# Designing a nanobody against a fungal N-terminal domain-containing protein from Sordariales

Target sequence: METLEGLGLAANILQFCQAVGSFISQAHEIYRAGPAALGKVNDLRDISKDLHKMLSEMQRQDAQMKERHPTETSQLTLHNECLALLQDLTCSLDQLGLPENPGKRESIMIAFKTRWNRSKIEDLELRIASFRHQLVLGLLVTLR

Starting nanobody, numbered sequentially along the chain like the target: EVQLVESGGGLVQAGGSLRLSCVASGIDITFNSMAWYRQPPGNERDWVATILSDRTIYADSVKGRFTVSRDNAKNTLYLQMNSLEPEDTATYYCWDYVNPIWGQGTLVTVSS

A model of the two together, with the target as the first chain:
Amino acid sequence: METLEGLGLAANILQFCQAVGSFISQAHEIYRAGPAALGKVNDLRDISKDLHKMLSEMQRQDAQMKERHPTETSQLTLHNECLALLQDLTCSLDQLGLPENPGKRESIMIAFKTRWNRSKIEDLELRIASFRHQLVLGLLVTLR
Amino acid sequence: EVQLVESGGGLVQAGGSLRLSCVASGIDITFNSMAWYRQPPGNERDWVATILSDRTIYADSVKGRFTVSRDNAKNTLYLQMNSLEPEDTATYYCWDYVNPIWGQGTLVTVSS
Repeated sequence: METLEGLGLAANILQFCQAVGSFISQAHEIYRAGPAALGKVNDLRDISKDLHKMLSEMQRQDAQMKERHPTETSQLTLHNECLALLQDLTCSLDQLGLPENPGKRESIMIAFKTRWNRSKIEDLELRIASFRHQLVLGLLVTLR
Repeated sequence: EVQLVESGGGLVQAGGSLRLSCVASGIDITFNSMAWYRQPPGNERDWVATILSDRTIYADSVKGRFTVSRDNAKNTLYLQMNSLEPEDTATYYCWDYVNPIWGQGTLVTVSS
């Protein structure tokens, strides 16, 4: 794996961690806000759109890297793990039925809290920390 | 110029089928997350389905009846609609999450 390609994969992983971090932050706000959380449906919709944009870019880069490097590297493996998590997260958000109909906000919030309980949010935080740790270790090896 | 052009709408009897097409120009949608939305007369736009990677996700109201697919060679997104009901009457739009634009839509009318 060339250094520039490794840096490009690392940049995508950092952007991924930031995007998921924003989702985690919003999830905590939804739990803290209680009844006022109904206003967060638009924020969830915006996050879903941003995550889909990132998913599309990571899929494009993954396809390009697999054409040039048919044998998987450790950096490509980490990129694919992030991609799989991003697919699961975007799928989960789309299944909430984030419609533009204001009359469904309560059901959307109930579905969100059922699907994304505190334990699942904490697990996601741990996975992101792990990805960041692996990224830092990989960058130290590459930059040597 | 980036454009999404929907087609394939029309009048169909309940129980019938239609296939909608969304042709993209000015962009390559091969790896883009894409969606179908619909706007019933006098109502707001509702989400119908999303295609991401090799997975598709459907609203509960259309699950089992509608299928999204993509033809990368034609840069085209499809919505196959089966077992149509009068409640499916709407203008159908495709949406590109990467280049967030709406097409003009295609009207589907389902008569009883």

All structures and changes in binding here are computed, not measured.

## CDR1 beside target Ser56

Could you tell me whether Phe31Met makes this nanobody a weaker binder?

Result: Yes, it is predicted to be weaker, and the starting design remains the incumbent. The binder's Phe31, in CDR1, rests against Gln59, Arg60 and Ala63 of a target helix, while its backbone hydrogen-bonds to target Ser56. The mutant cannot be placed reliably on the target. Methionine is hydrophobic too, but its flexible chain may be a poor substitute for a broad, rigid ring.

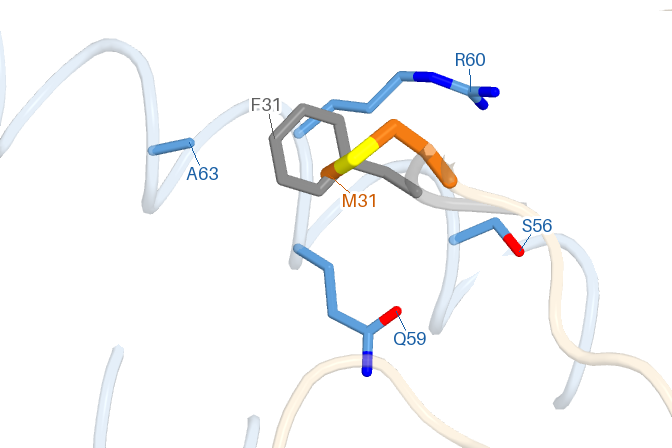
Phe31Met near target Ser56, Gln59, Arg60 and Ala63, with the old side chain in gray, the new one in orange and target residues in blue. Throughout, dashed lines are the polar contacts of just the one model drawn; the description keeps to bonds found in a majority of the models.

Is Phe31Gln likely to improve, impair or maintain binding?

Result: It likely maintains binding, and the incumbent stays. The nanobody, however, docks differently, and its Gln31 has no lasting contact with the target. The tie therefore does not show that glutamine can do the ring's job against target Gln59, Arg60 and Ala63.

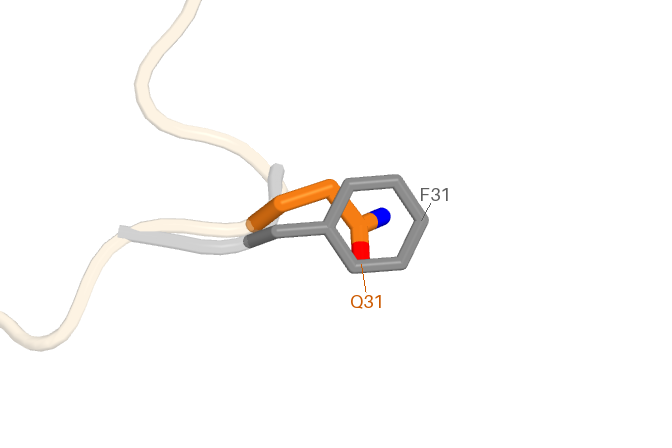
Phe31Gln, with the old binder laid onto the new pose and no target residue close enough to be drawn.

Is the binder worse than the incumbent after Asn32Thr?

Result: Yes, it is predicted to bind worse, so the replacement is dropped. The binder's Asn32 only grazes target Ser56, yet threonine here leaves the docking uncertain. So light a contact does not explain the loss. Threonine branches close to the backbone and might disturb the shape of CDR1.

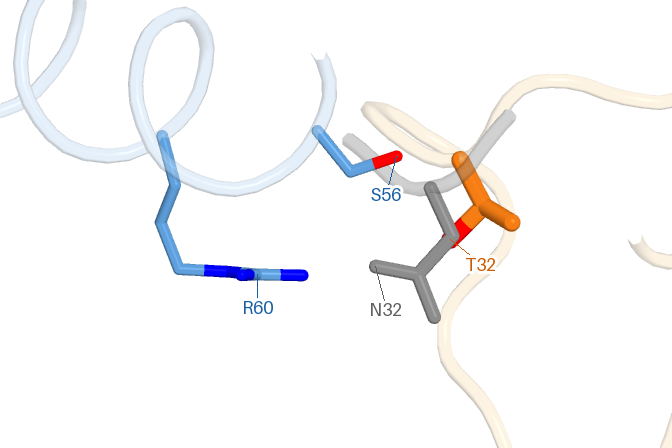
Asn32Thr beside target Ser56 and Arg60.

## The loops facing target Lys49 and Gln59

Do Phe31Tyr and Pro100Tyr together make a weaker binder?

Result: Not weaker but stronger, by prediction, and this mutant becomes the incumbent. The binder's Tyr31 keeps the backbone hydrogen bond to target Ser56 and the ring's seat on Gln59, Arg60 and Ala63. In CDR3, Pro100 has no persistent contact, whereas its successor Tyr100 lies against target Lys49.

Tyrosine suits such surfaces because its ring can cover the hydrocarbon stems of lysine and arginine while its hydroxyl tolerates water. The new contact is a plausible source of the gain, but the replacements arrive together and neither can take the credit alone.

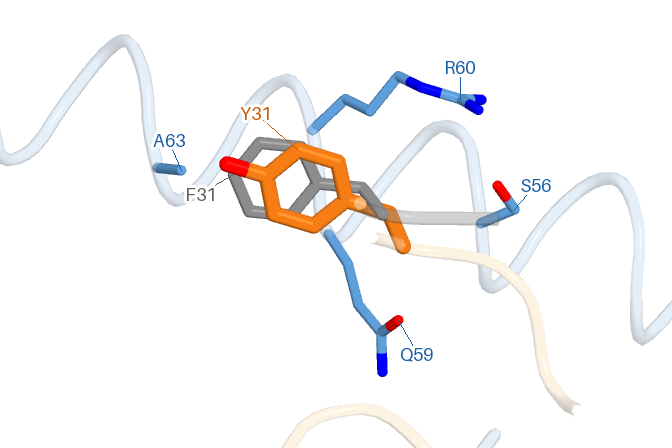
Phe31Tyr with target Ser56, Gln59, Arg60 and Ala63.

Would you expect Ser53Val to improve, impair or maintain binding?

Result: It likely improves binding, and Val53 joins the incumbent. This CDR2 position leans on target Gln59 both before and after the replacement, and the backbone of binder Tyr31 now gains a hydrogen bond to that same glutamine. Valine's compact, nonpolar side chain probably fits the glutamine's stem better than serine does, which may help settle CDR1 alongside it.

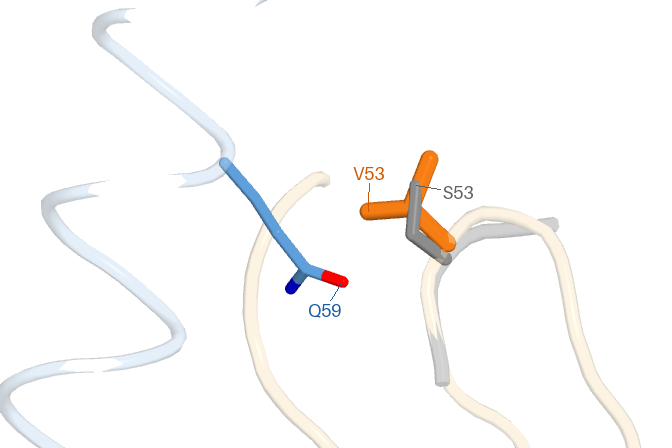
Ser53Val against target Gln59.

Does the binder fare worse than the incumbent after Tyr100Phe?

Result: Yes, predicted binding is worse, and tyrosine stays. In the current incumbent, binder Tyr100 both lies on target Lys49 and hydrogen-bonds to the backbone of target Arg45. Phenylalanine keeps the Lys49 contact but loses the bond, and binder Trp102 also parts from target Pro99. Since the two side chains differ only by a hydroxyl, that group appears to help secure this end of the interface.

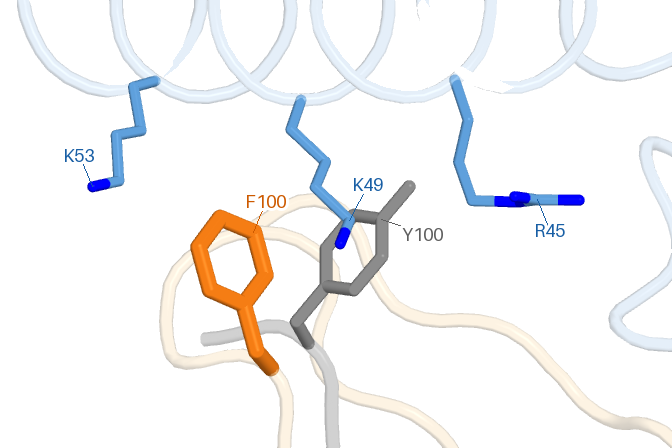
Tyr100Phe near target Arg45, Lys49 and Lys53.

Can you tell me whether Val53Thr weakens the binder?

Result: Yes, it is expected to be weaker, so valine is kept. The binder's Thr53 still touches target Gln59, but binder Tyr31 loses its backbone hydrogen bond to Gln59 while gaining a contact with target Ser56. Threonine has nearly the shape of valine, with a hydroxyl in place of a methyl. Together with the serine comparison, this suggests that the site prefers a nonpolar surface.

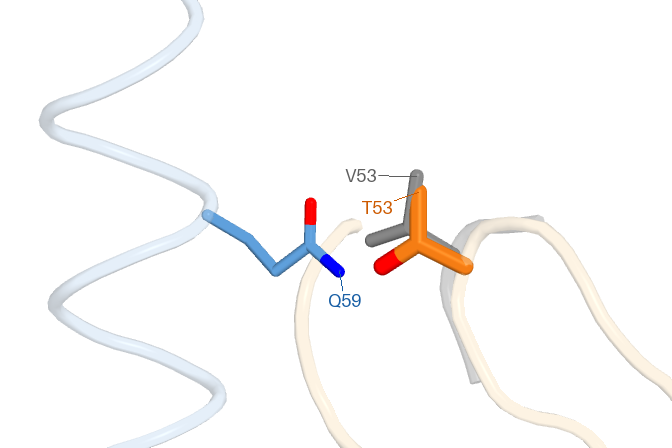
Val53Thr against target Gln59.

## Around target His52 and its neighbours

Is Ser33Leu likely to improve, impair or maintain binding?

Result: It likely impairs binding severely, and the incumbent is unchanged. The binder's Ser33, in CDR1, sits against target His52 and hydrogen-bonds to it. With leucine, no dependable arrangement of the complex emerges. Leucine cannot make that side-chain bond, and pressing a branched hydrocarbon against the histidine may leave a polar group without a partner.

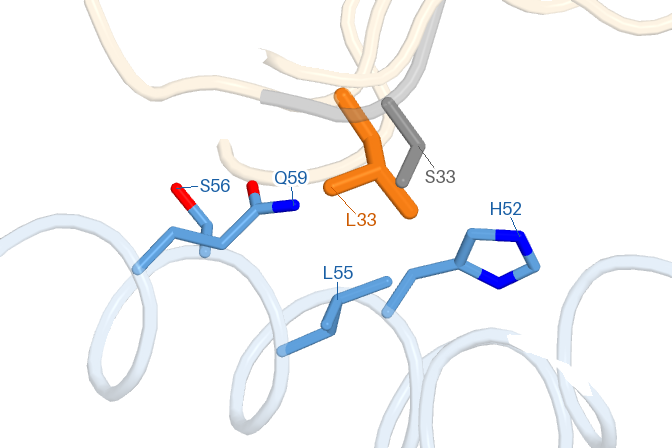
Ser33Leu among target His52, Leu55, Ser56 and Gln59.

After Tyr100Met, is the binder worse than the incumbent?

Result: Yes, it is computed to bind worse and is set aside. Like phenylalanine, the binder's Met100 keeps the contact with target Lys49 but lacks the hydrogen bond to the Arg45 backbone. Elsewhere, binder Trp47 reaches target Asp94, while binder Leu52, Trp95 and Tyr97 lose touch with target Cys91, Pro99 and Asp94, respectively. Covering Lys49 with something hydrophobic does not seem sufficient to match tyrosine.

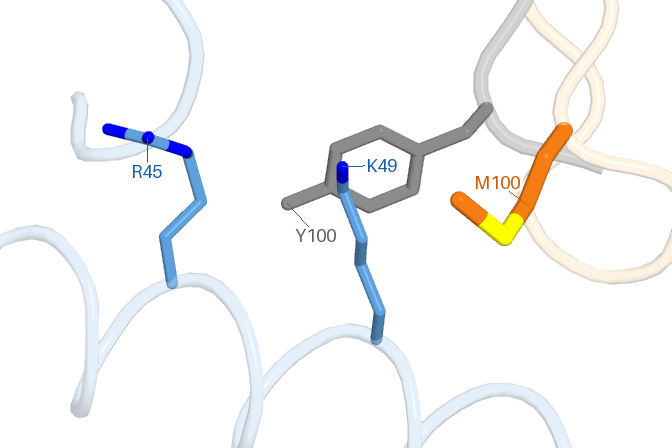
Tyr100Met beside target Arg45 and Lys49.

I wonder whether Ser33His with Val53Leu gives a weaker binder?

Result: Yes, the prediction is weaker binding, and neither replacement is kept. The binder's His33 preserves the hydrogen bond to target His52 and also touches target Leu55, while binder Leu53 still meets target Gln59. The losses lie nearby: the hydrogen bonds from binder Tyr31 to target Gln59 and from binder Asp54 to target Gln87 disappear, as does binder Thr50's contact with target Asp94. The larger side chains may nudge the loops out of place, though either could be responsible.

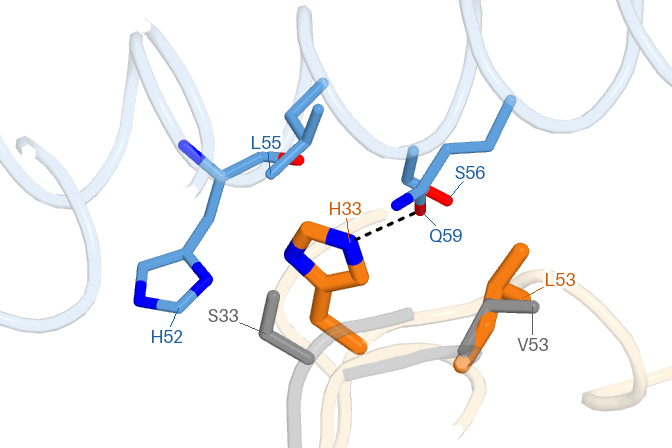
Ser33His and Val53Leu with target His52, Leu55, Ser56 and Gln59.

Should Leu52Met with Val53Ile improve, impair or maintain binding?

Result: The pair likely impairs binding, so the incumbent stands. In CDR2, binder Leu52 nestles against target Leu55, Gln87 and Cys91. Methionine gives up Cys91 and reaches Leu86 and Thr90, while binder Ile53 adds target Leu55 and Leu83 to its Gln59 contact. Binder Trp47 also meets target Asp94.

Against this, binder Tyr31 loses its bond to target Gln59, and binder Tyr37 and Thr50 separate from target Pro99 and Asp94, respectively. Extra hydrophobic contact in one spot may come at the expense of the overall fit, but the two replacements cannot be judged separately.

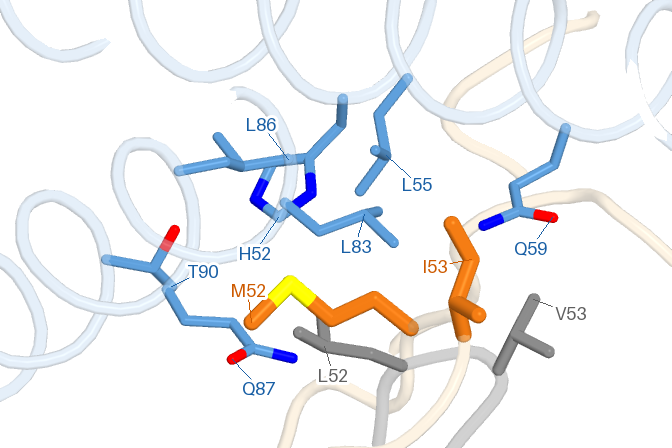
Leu52Met and Val53Ile among target Leu55, Gln59, Leu83, Leu86, Gln87 and Thr90.

Is the binder worse than the incumbent with Asn32Arg?

Result: Yes, its modelled binding is worse, and asparagine remains. By this stage the binder's Asn32 hydrogen-bonds to target Ser56, which arginine merely brushes. A new hydrogen bond from binder Tyr97 to target Asp94 does not make up the difference. With threonine also unfavorable, asparagine's short amide seems well matched to this part of CDR1.

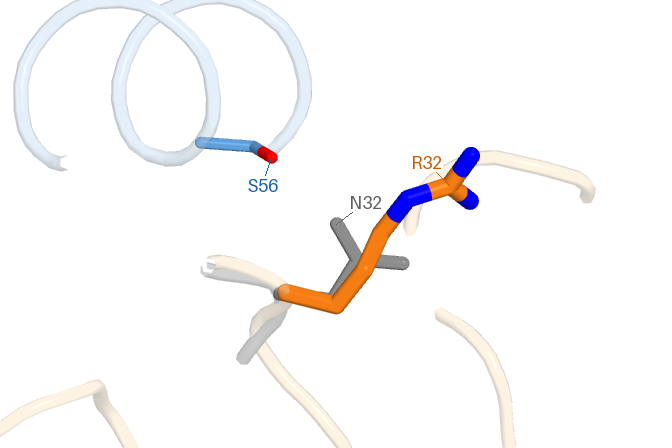
Asn32Arg beside target Ser56.

Could you say whether Tyr31Gly and Leu52Met together weaken the binder?

Result: Yes, it is predicted to be far weaker, and both are discarded. The mutant has no trustworthy placement on the target. Glycine removes the binder's ring from target Gln59, Arg60 and Ala63, and may loosen the backbone that bonds to target Ser56 and Gln59. Because Met52 allows a defined complex in the earlier mutant, glycine is the likelier cause, although it is not tested alone.

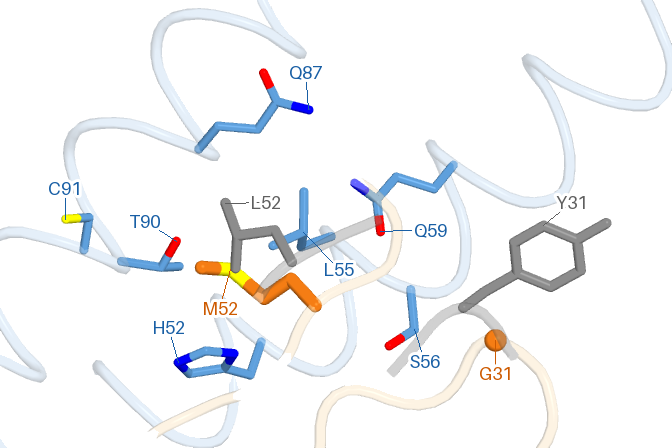
Tyr31Gly and Leu52Met with target His52, Leu55, Ser56, Gln59, Gln87 and Cys91.

Would you expect Ser33Lys to improve, impair or maintain binding?

Result: It likely improves binding, and this mutant becomes the incumbent. The binder's Lys33 retains serine's contact and hydrogen bond with target His52, then extends to hydrogen-bond with target Thr90 and form a salt bridge with target Asp94. Its slender chain and charged tip appear to link helical surfaces that serine is too short to span. Leucine's poor showing is thus unlikely to reflect size alone.

Other contacts shift too. Binder Tyr37 moves from target Pro99 to target Glu100, where it hydrogen-bonds, and binder Tyr31 trades its Gln59 bond for packing against target Ser56. Binder Asp46 loses a salt bridge to target Lys104.

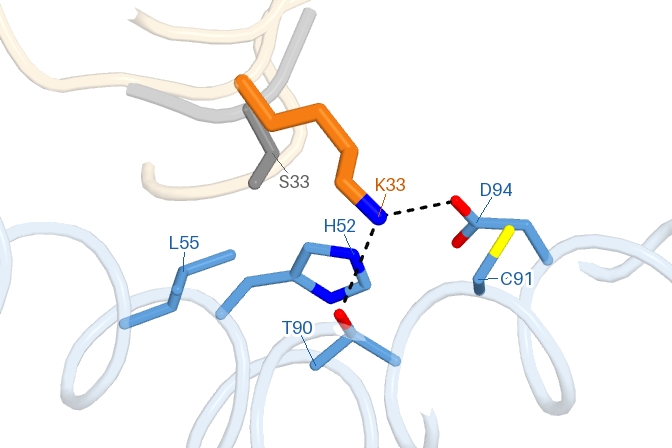
Ser33Lys among target His52, Leu55, Thr90, Cys91 and Asp94.

## CDR3 and the adjoining loops

Does Val98Tyr leave the binder worse than the incumbent?

Result: Yes, it is expected to bind worse, and valine stays. The binder's Val98 fits against target His52 and Lys53. Tyrosine keeps Lys53 but exchanges His52 for Ser56, and binder Tyr31 loses its own packing against that serine. Binder Lys33 gains target Leu55 and binder Arg55 forms a salt bridge with target Asp88, without rescuing the mutant. The ring may be too large to sit where valine does.

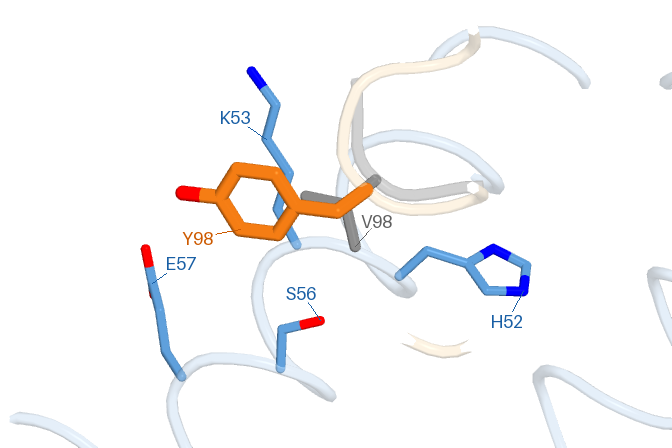
Val98Tyr near target His52, Lys53, Ser56 and Glu57.

Might Asp54Gly with Tyr97His make this a weaker binder?

Result: Not weaker, just about equivalent in the prediction, so the incumbent is retained. The binder's Asp54, in CDR2, scarcely reaches target Gln87, and glycine makes no stable contact. Binder His97 keeps tyrosine's contact with target His52 but not with Asp94. Binder Tyr37 loses its bond to target Glu100, while binder Leu52 meets target Gln87 and binder Arg55 pairs with target Asp88. These gains and losses may roughly cancel.

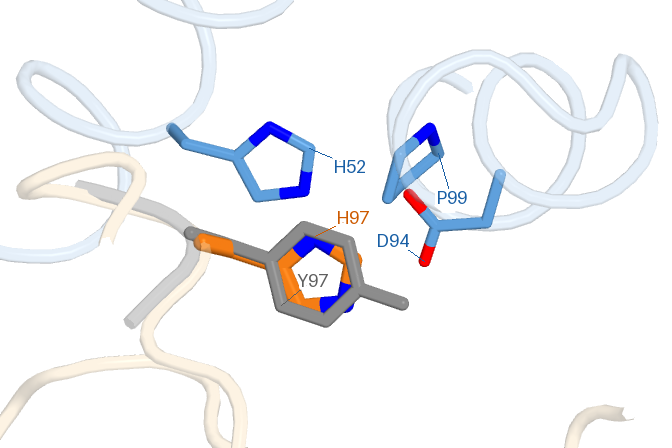
Tyr97His near target His52, Asp94 and Pro99.

Is Tyr31Leu with Tyr100Glu likely to improve, impair or maintain binding?

Result: It likely impairs binding greatly, and neither replacement is carried forward. The binder loses the ring lying on target Ser56, Gln59, Arg60 and Ala63 as well as the ring on target Arg45 and Lys49, and its position becomes uncertain. Glutamate might seem a natural partner for those last two basic residues, but any attraction is not enough in this mutant. How the loss divides between the replacements is unknown.

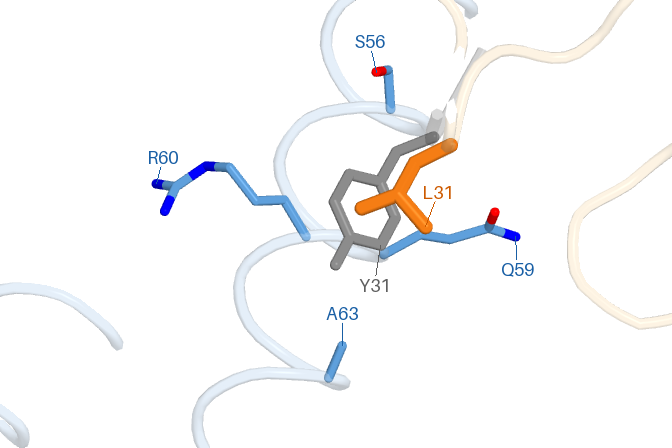
Tyr31Leu with target Ser56, Gln59, Arg60 and Ala63, the mutant laid onto the earlier design's pose.

## The whole interface

The best design carries Phe31Tyr, Ser33Lys, Ser53Val and Pro100Tyr. It is predicted to bind far better than the starting nanobody, and its modelled interface is well defined.

Final sequence: EVQLVESGGGLVQAGGSLRLSCVASGIDITYNKMAWYRQPPGNERDWVATILVDRTIYADSVKGRFTVSRDNAKNTLYLQMNSLEPEDTATYYCWDYVNYIWGQGTLVTVSS

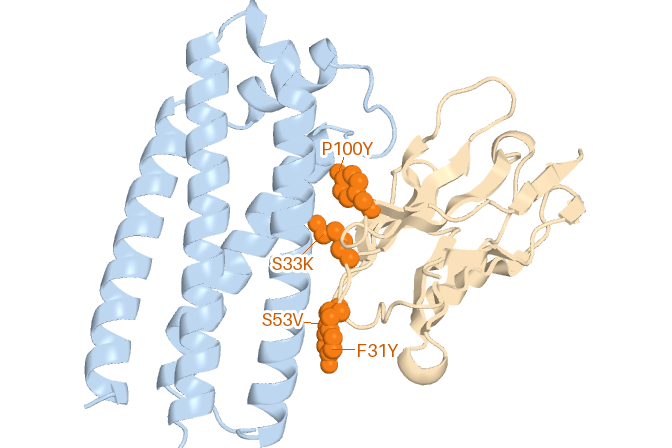
The final complex, with the target in pale blue, the binder in pale orange and the side chains that differ from the start as orange spheres.

The predictions favor a binder that lays aromatic rings at both ends of the target's helical stretch from Arg45 to Ala63. Binder position 31 suits tyrosine or phenylalanine against target Gln59, Arg60 and Ala63, with its backbone bonded to Ser56. Binder position 100 suits tyrosine against target Arg45 and Lys49. Its hydroxyl seems useful, although the bond to Arg45 is not seen in the final complex.

In between, they favor lysine at binder position 33, joining target His52 to Thr90 and Asp94, and asparagine at 32 for target Ser56. Compact, nonpolar valines suit binder position 53 against target Gln59 and position 98 against target His52 and Lys53, while binder Tyr97 rests on target His52 and Asp94. The target's loop offers further support, untested by replacement: Pro99 meets binder Trp95 and Trp102, Glu100 bonds to binder Tyr37, and Lys104 pairs with binder Glu44.

On the binder, the predictions argue against giving up the ring at 31 or the tyrosine at 100, and against threonine or arginine at 32, leucine at 33, a small polar side chain at 53 and a bulky ring at 98. Enlarging the CDR2 hydrophobic residues also looks unpromising, though that evidence comes only from paired replacements.